Side-chain swaps in a minibinder against pleckstrin homology domain-containing family G member 4B-like

The target is pleckstrin homology domain-containing family G member 4B-like from Epinephelini, possibly a single domain of it.

Target sequence: RVEQLTNQCEDVIKLLQKTINILQTTPLPAAAQDAEQLLSRYQALMRSILEDSRLVQLQQEGGASLSRLRREESNVGVTADQRAAVETVSSLYDEVDELLHRLVTLSNSRTQQLNFILNFSSMETGFSEVSLSTLSTHT

Starting binder sequence: MSREEKEQLIDSLQDEANRRFNAAKEAFFRAKGEGDAEGARRAIREMRASYREFRILLAEMRAL

In silico complex, binder last:
């Protein structure tokens, strides 16, 4: 039971770390079309991560599973190795929570940055319309 | 200043640039609705300036 929860946490940690690295190392584009494509890719990536069955299962059941293991740790006859294993998985579970928060924060920041690029590009078209309006008074 | 502290400062400055841009966008539409051509041009200059600062900060973050 501890082994199963440990494997789930380790798999999710690897997934979250990889995704954080992708967001941190992907340069933001200058062109609006490239920004739209990257934003779409980030949205799809985040959906895939948040719908990952291992992550979903940890979010739904992980806390209860860990609480049960901690209660069993207090029982007579539990070895030092068993206590250490529960402590290890507790630490991994906390790391999952920390990485998930970090990923969501980073994703929101990257999304804001991409939206800024798109908002500026949209307004640049309107700048041309103002310039054309002024020019219409002369020939 | 630590790498982490530099990242936090750059993030804060990017947020400020975004707020400046959005304020200028609001000023642009207000000036356009009032027929204030000079006000609209001022707003355009501020939108461009805030976006230029944002691009500089993106480059600085990448260089960390």
């Amino acid at each position: 039971r501890v082994e199963q929860l440990t494997n789930q946490c380790e798999d999710v940690i690897k997934l979250l770390q990889k995704t954080i690295n992708i967001l941190q190392t992907t340069p933001l584009p200058a062109a609006a079309q490239d920004a739209e494509q990257l934003l779409s890719r980030y949205q799809a990536l985040m959906r895939s991560i948040l719908e990952d069955s291992r992550l979903v299962q940890l979010q739904q059941e992980g806390g209860a599973s860990l609480s049960r293991l901690r209660r069993e740790e207090s029982n007579v006859g539990v070895t030092a190795d068993q206590r250490a294993a529960v402590e290890t998985v507790s630490s991994l579970y906390d790391e999952v929570d920390e990485l998930l928060h970090r990923l969501v924060t980073l994703s929101n920041s990257r999304t804001q940055q991409l939206n800024f690029i798109l908002n500026f590009s949209s307004m640049e078209t309107g700048f041309s319309e103002v310039s054309l309006s002024t020019l219409s008074t002369h020939t | 200043m630590s790498r982490e502290e530099k990242e936090q400062l750059i993030d804060s400055l990017q947020d400020e640039a975004n707020r400046r841009f959005n304020a200028a966008k609001e000023a642009f539409f207000r000036a356009k609705g009032e027929g204030d051509a000079e006000g609209a041009r001022r707003a355009i200059r501020e939108m461009r300036a805030s976006y230029r600062e944002f691009r500089i900060l993106l480059a600085e973050m990448r260089a960390l």

Every structure and binding outcome described here comes from computational prediction rather than measurement.

Step 1. With Phe21Tyr/Ile44His/Tyr51Trp, the binder is predicted to bind far worse than the starting design. Originally, Phe21 on its first helix and Tyr51 on its second both lie against target Phe116 and Phe120, while Ile44 meets target Phe127. The variant has no reliable placement, so its contacts are unknown. A bulkier ring at 51 or a polar one at 44 may fit this hydrophobic face poorly. The starting sequence remains the working design.

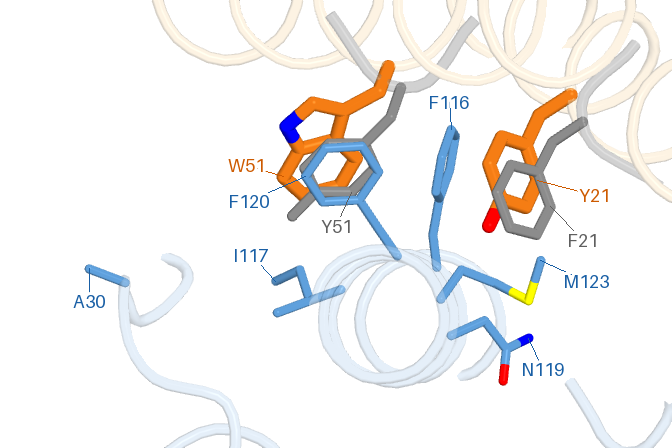
Phe21Tyr and Tyr51Trp near target Phe116, Ile117, Asn119 and Phe120, with old side chains in gray, new ones in orange and target residues in blue. In every panel, a dashed line is a polar contact in that particular model; the discussion ignores those that don't recur across predictions.

Step 2. Lys25Glu/Ile44Phe/Arg48Leu is predicted to be strongly deleterious, and is set aside. In the working design, binder Lys25 rests on target Met123, Ile44 on Phe127, and Arg48 on Phe120 and Phe127. The swaps reverse one charge, remove another and enlarge a hydrophobic side chain. With no dependable model of the complex, the cost cannot be traced to any one of them.

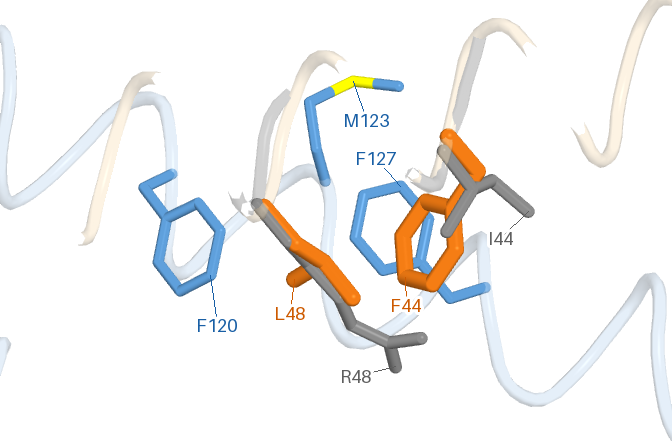
Ile44Phe and Arg48Leu by target Phe120, Met123 and Phe127, with the variant laid onto the earlier pose.

Step 3. Predicted binding is stronger with Asn18Met/Arg41Leu/Arg62Phe. Near the end of the binder's second helix, Arg62 only grazes target Pro27 and Leu28, whereas Phe62 lies across target residues Gln24 to Leu28 and reaches Arg110. Met18 keeps the contact with target Phe116 and adds Gln112; Leu41 makes no lasting contact. Binder Arg55 also gains a hydrogen bond to the target's Leu28 backbone, although Phe21 loses target Asn119. A flat ring covering the junction of helix and loop is the likeliest source of the gain, but it is not tested alone. All three swaps enter the working design.

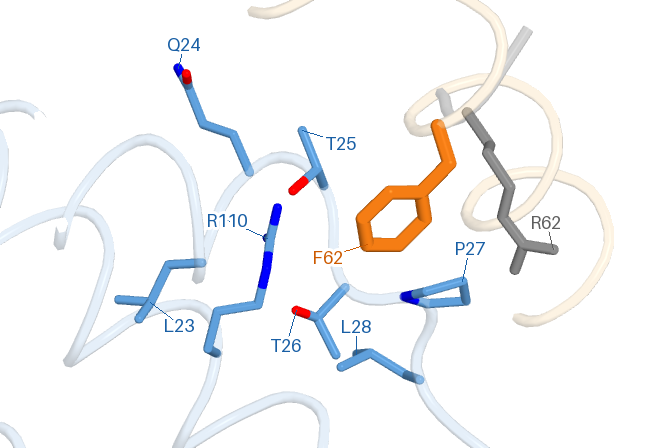
Arg62Phe beside target residues Leu23 to Leu28 and Arg110.

Step 4. The Phe29Glu/Ile44Phe/Tyr51Phe variant is expected to be a much weaker binder than the new working design, and is dropped. It cannot be placed on the target with confidence. Glu29 puts a charge where a ring touched target Met123, and Phe51 lacks the hydroxyl of a tyrosine that met target Phe116, Ile117 and Phe120. Ile44Phe recurs from step 2, which raises the possibility of crowding at target Phe127.

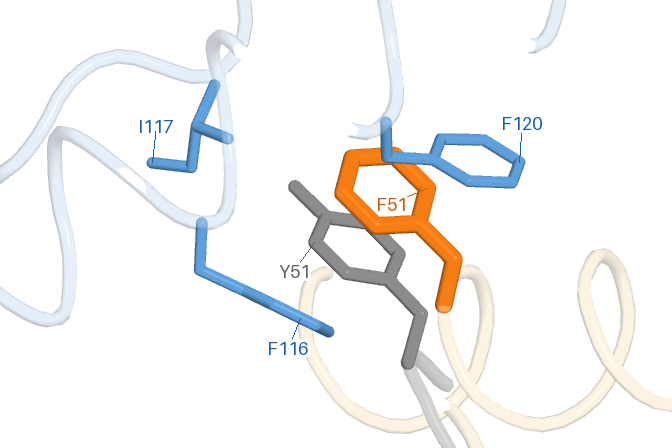
Tyr51Phe near target Phe116, Ile117 and Phe120.

Step 5. Asp15Gln/Phe21His/Asn22Ser is predicted to be neutral. On the binder's first helix, Gln15 turns a marginal contact with target Gln112 into a hydrogen bond, and Ser22 gives up a faint one with Asn119. His21 still meets target Phe116 and Phe120, suggesting that a smaller, more polar ring can serve here. Binder Met18 additionally reaches target Gln113. These additions bring no clear advantage, and the working design is unchanged.

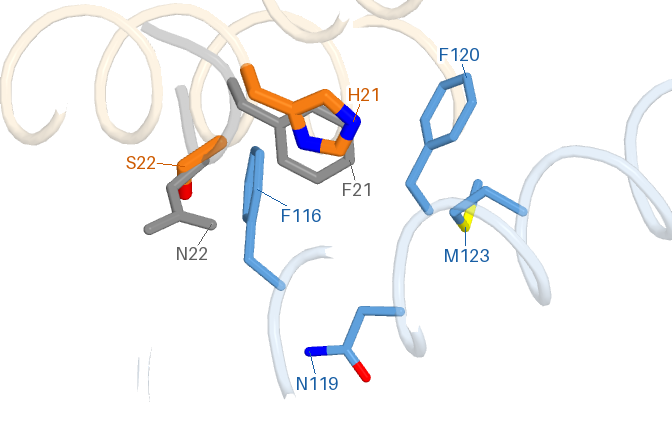
Phe21His and Asn22Ser beside target Phe116, Asn119, Phe120 and Met123.

Step 6. Arg48Glu/Arg55Leu/Phe62Leu is predicted to bind far more weakly, and is not kept. In the working design, binder Arg48 forms a salt bridge with target Glu124, and Arg55 donates hydrogen bonds to the target backbone at Leu28 and Pro29. Glutamate would be expected to repel Glu124, leucine cannot supply those side-chain hydrogen bonds, and Leu62 offers less surface than a ring. These remain chemical inferences, since no trustworthy pose emerges.

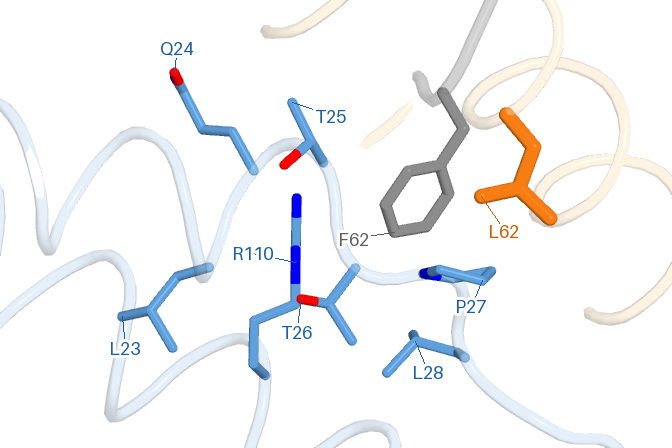
Phe62Leu near target residues Leu23 to Leu28 and Arg110.

Step 7. For Gln14Ser/Lys25His/Phe54Leu, predicted binding is much weaker. The binder shifts: Ser14 meets target Phe116 instead of hydrogen bonding to Gln113, and His25 leaves target Asn119 and Met123 for Gly126 and Glu129. Leu54 touches target Met123, away from the Gln113, Phe116 and Ile117 patch that Phe54 covers. Binder Arg55 loses both backbone hydrogen bonds. The original side chains may help hold the helices in register, and they are retained.

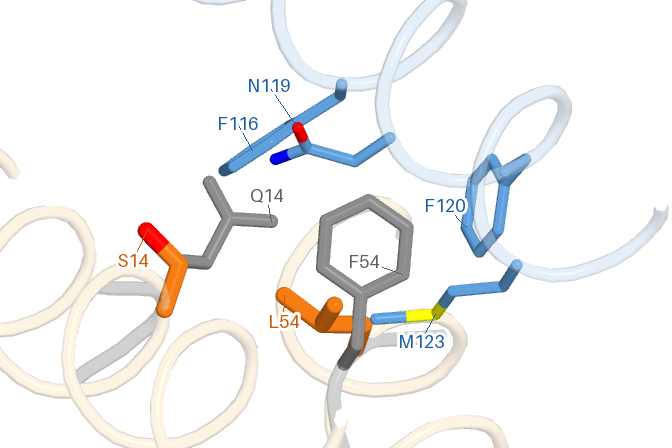
Phe54Leu and Gln14Ser with target Phe116, Asn119, Phe120 and Met123, the old binder laid onto the new pose.

Step 8. Lys25Tyr/Arg48Glu/Phe62Leu is predicted to be highly deleterious. No credible arrangement of the two chains is found, and the variant is discarded. Tyr25 replaces a flexible lysine that hydrogen bonds to target Asn119. The other two swaps repeat step 6, this time with binder Arg55 intact, so keeping that arginine does not appear sufficient when positions 25, 48 and 62 change together.

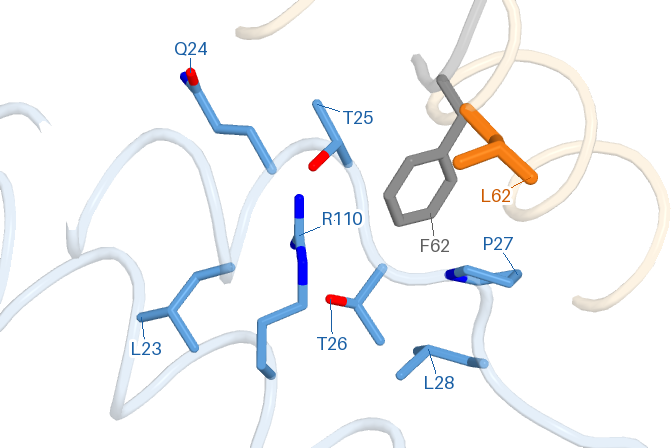
Phe62Leu against the target's Leu23 to Leu28 stretch and Arg110.

Step 9. The binder carrying Met18Leu/Lys25Ala/Ile44Ala is predicted to bind far worse. It adopts a different pose, in which Leu18 brushes target Asn108 and Thr111, Ala25 Val104, and Ala44 Gln59. Their former contacts with target Phe116, Met123 and Phe127 are gone. Trimming two side chains to alanine plausibly leaves too little surface to hold the original site. None of the swaps is carried forward.

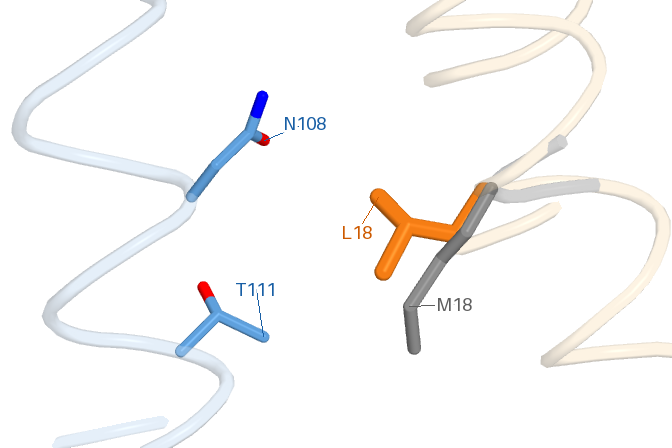
Met18Leu near target Asn108 and Thr111, with the old binder laid onto the new pose.

Step 10. Gln14Leu/Phe21His/Phe28Asn is expected to give a far weaker binder, so the working design stands. Binder Phe28 covers target Met123 and Phe127, but Asn28 holds neither, and Leu14 cannot keep the hydrogen bond to target Gln113. As the pose moves, binder Lys25 and Phe29 lose Met123 and Ile44 loses Phe127. New polar links from binder Asp11 and Asp15 to target Ser109, Arg110 and Gln113 do not compensate. Because His21 is tolerated in step 5, suspicion falls on the other swaps, especially the loss of the ring at 28.

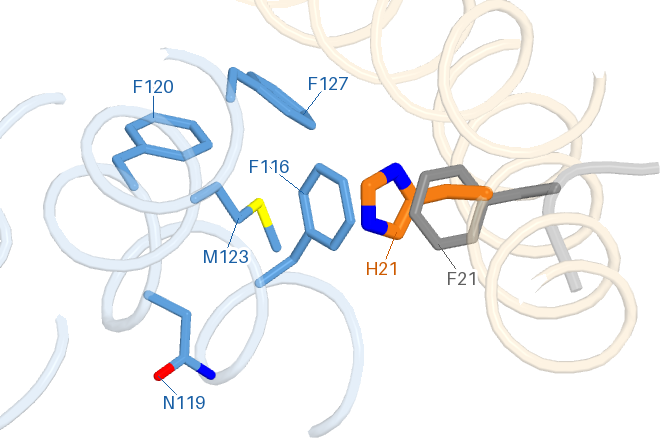
Phe21His among target Phe116, Asn119, Phe120, Met123 and Phe127.

Step 11. Predicted binding is again much weaker with Phe21Tyr/Phe28His/Phe54Tyr, and the set is rejected. Tyr21 preserves the contacts with target Phe116 and Phe120. His28 keeps target Phe127 but not Met123, and Tyr54 keeps Phe116 but not Gln113 or Ile117. Binder Tyr51 also loses Ile117, and the hydrogen bond from binder Gln14 to Gln113 disappears. The losses cluster around position 54, where the added hydroxyl may be hard to accommodate.

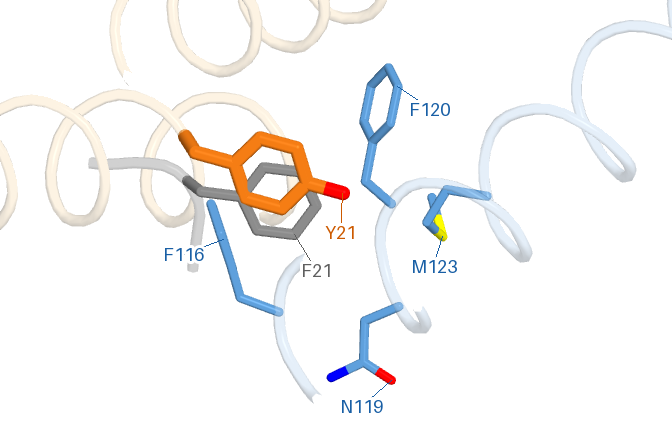
Phe21Tyr next to target Phe116, Asn119, Phe120 and Met123.

Step 12. Met18Tyr/Arg48His/Phe62Arg is predicted to bind more weakly. Tyr18 retains target Gln112 and Phe116 and adds a hydrogen bond to Asn119. His48, however, keeps target Phe120 and Phe127 without the salt bridge to Glu124, and the restored Arg62 merely skims target Pro27. Binder Arg55 loses its bond to the target's Leu28 backbone. This partial reversal of step 3 supports a role for Phe62, though the lost salt bridge may also count. The working design stays.

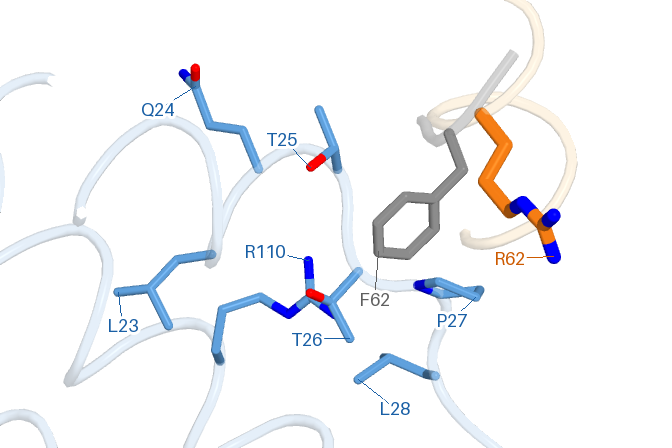
Phe62Arg beside target residues Leu23 to Leu28 and Arg110.

Step 13. Tyr51Arg/Phe54Val/Leu58Glu is predicted to be deleterious and is not adopted. These second-helix positions normally cover target Phe116, Ile117, Phe120 and Leu28. The variant docks differently, with Arg51 at target Met123 and Phe127, Val54 at Phe116, Phe120 and Met123, and Glu58 at Phe116 and Phe120. Two new charges and a smaller side chain probably make this binder face a poorer match for its hydrophobic site.

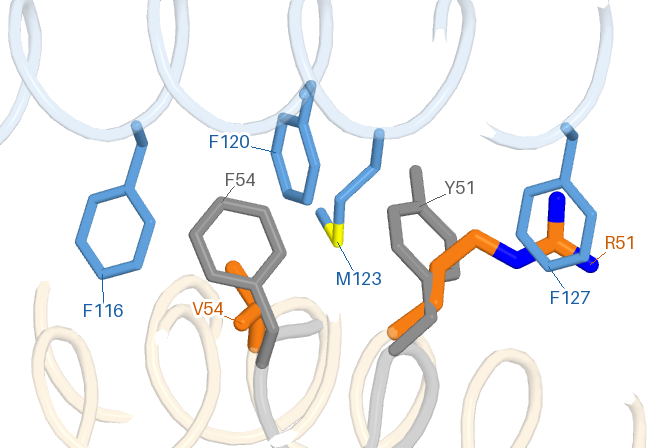
Phe54Val and Tyr51Arg with target Phe116, Phe120, Met123 and Phe127, the old binder laid onto the new pose.

Step 14. With Met18Glu/Arg55Glu/Phe62Leu, the design is predicted to bind far worse, and the swaps are abandoned. Glu18 hydrogen bonds to target Gln112 and stays by Phe116, but Glu55 detaches from the target loop, as might be expected of a carboxylate facing backbone carbonyls. Leu62 retains only target Gln24. The binder shifts, also losing its contacts from Gln14 to target Gln113 and from Phe54 to Ile117.

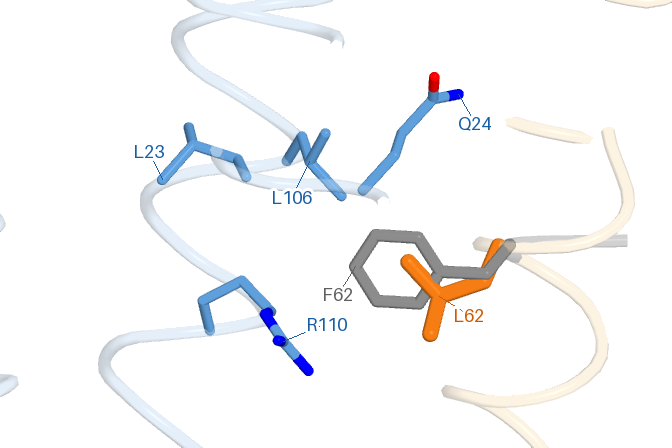
Phe62Leu near target Leu23, Gln24, Leu106 and Arg110, with the old binder laid onto the new pose.

Step 15. Gln14Ile/Phe21Tyr/Ala37Arg is predicted to bind more tightly. Ile14 replaces the hydrogen bond to target Gln113 with a nonpolar contact, and Tyr21 stays against target Phe116 and Phe120. Arg37, on the binder's second helix, reaches target Leu135, which alanine does not. Binder Leu41 joins it there and Met18 gains target Gln113, while binder Arg48 loses Phe120 and Tyr51 loses Ile117. Extending the interface to Leu135 may explain the gain, although no swap is isolated. This becomes the working design, and shows that Tyr21 is compatible with good predicted binding despite steps 1 and 11.

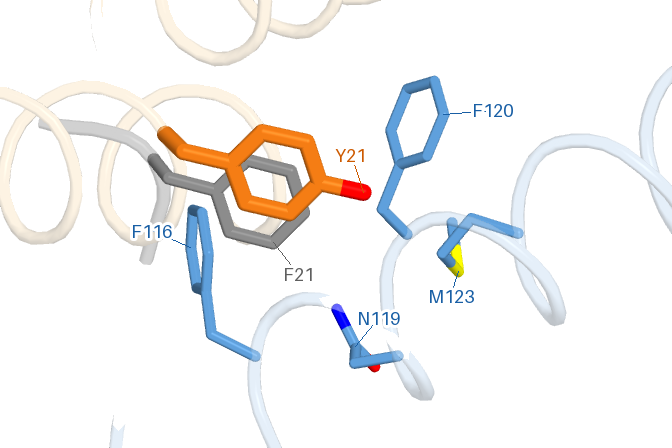
Phe21Tyr beside target Phe116, Asn119, Phe120 and Met123.

Step 16. The Lys25Tyr/Arg55Ile/Leu58Tyr variant is expected to be a much weaker binder than that design. Tyr58 adds target Arg110 and Gln113 to its contact with Leu28, but Ile55 lets go of the target loop, and Tyr25 keeps Met123 without the hydrogen bond to Asn119. Binder Tyr21 picks up that bond, yet Arg37 and Leu41 lose target Leu135 and Phe62 loses Gln24. Added aromatic surface apparently cannot replace the backbone bonds and outer contacts, and the swaps are left behind.

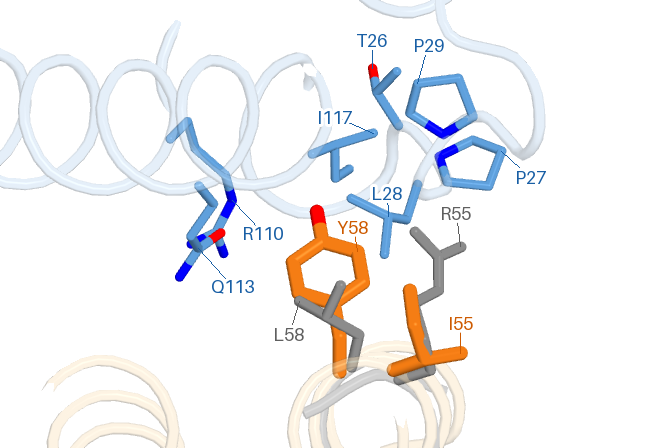
Leu58Tyr and Arg55Ile near target Thr26 to Pro29, Arg110, Gln113 and Ile117.

Step 17. Leu41Asn/Arg48His/Phe62Ser is predicted to be severely deleterious, leaving the working design as it is. Asn41 no longer touches target Leu135, nor does binder Arg37, and Ser62 loses the whole patch that the ring covered. His48 makes a hydrogen bond to target Glu124 in place of the salt bridge, and binder Lys25 loses its bond to target Asn119. Small polar residues seem unable to secure the two ends of the interface.

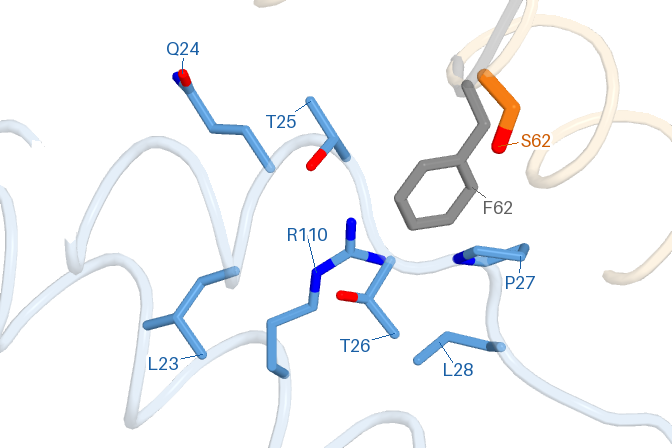
Phe62Ser by target residues Leu23 to Leu28 and Arg110.

Step 18. Predicted binding is essentially unchanged by Lys25Gln/Phe28His/Leu41Phe, which is not carried forward. Gln25 reproduces lysine's hydrogen bond to target Asn119 and its contact with Met123, so a positive charge seems unnecessary there. His28 keeps target Phe127 but loses Met123 and Leu132, and neither Phe41 nor binder Arg37 holds target Leu135. The contacts do not explain why these losses cost so little, and they temper the case for Leu135. Tolerance of His28 also points toward Phe54Tyr as the main liability in step 11.

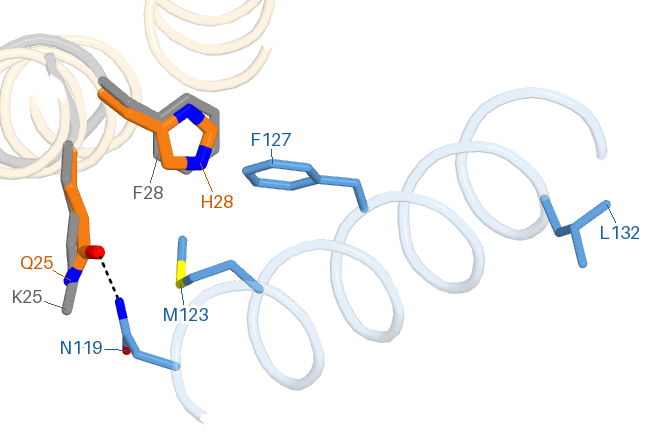
Phe28His and Lys25Gln with target Asn119, Met123, Phe127 and Leu132.

The best design overall is that of step 15, which carries Gln14Ile/Asn18Met/Phe21Tyr/Ala37Arg/Arg41Leu/Arg62Phe. It is predicted to bind far better than the starting design, and its interface is modelled with confidence.

Final binder sequence: MSREEKEQLIDSLIDEAMRRYNAAKEAFFRAKGEGDREGALRAIREMRASYREFRILLAEMFAL

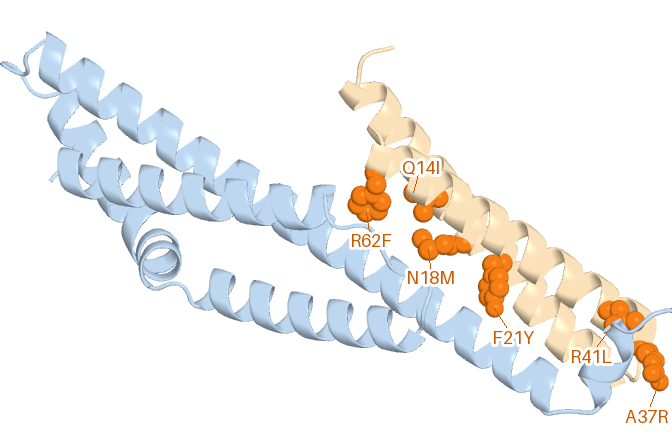
The final complex, with the target in pale blue, the binder in pale orange and side chains that differ from the start as orange spheres.

The predictions favor a binder that covers the target's hydrophobic stripe of Phe116, Ile117, Phe120, Met123 and Phe127. On the binder, that means rings at 21, 28, 29, 51 and 54, supported by Met18, Ile44 and Met47. Position 21 accepts phenylalanine, tyrosine or histidine, and 28 phenylalanine or histidine, whereas every variant altering 44, 51 or 54 has weaker predicted binding. At the target's Gln24 to Ala30 segment, the favored combination is Phe62 and Leu58 for nonpolar contact, with Arg55 bonding to the backbone. Binder Arg48 suits target Glu124, and lysine or glutamine at 25 suits target Asn119. Binder Ile14, Arg37 and Leu41 accompany improvements, with less certain individual roles.

Since the swaps always come in groups, these preferences are inferences. The predictions argue against new charges on the binder's hydrophobic face, an acid opposite target Glu124, shrinking the central side chains, and giving up Arg55 or Phe62. Hydrogen bonds gained elsewhere do not make up for such losses in these models.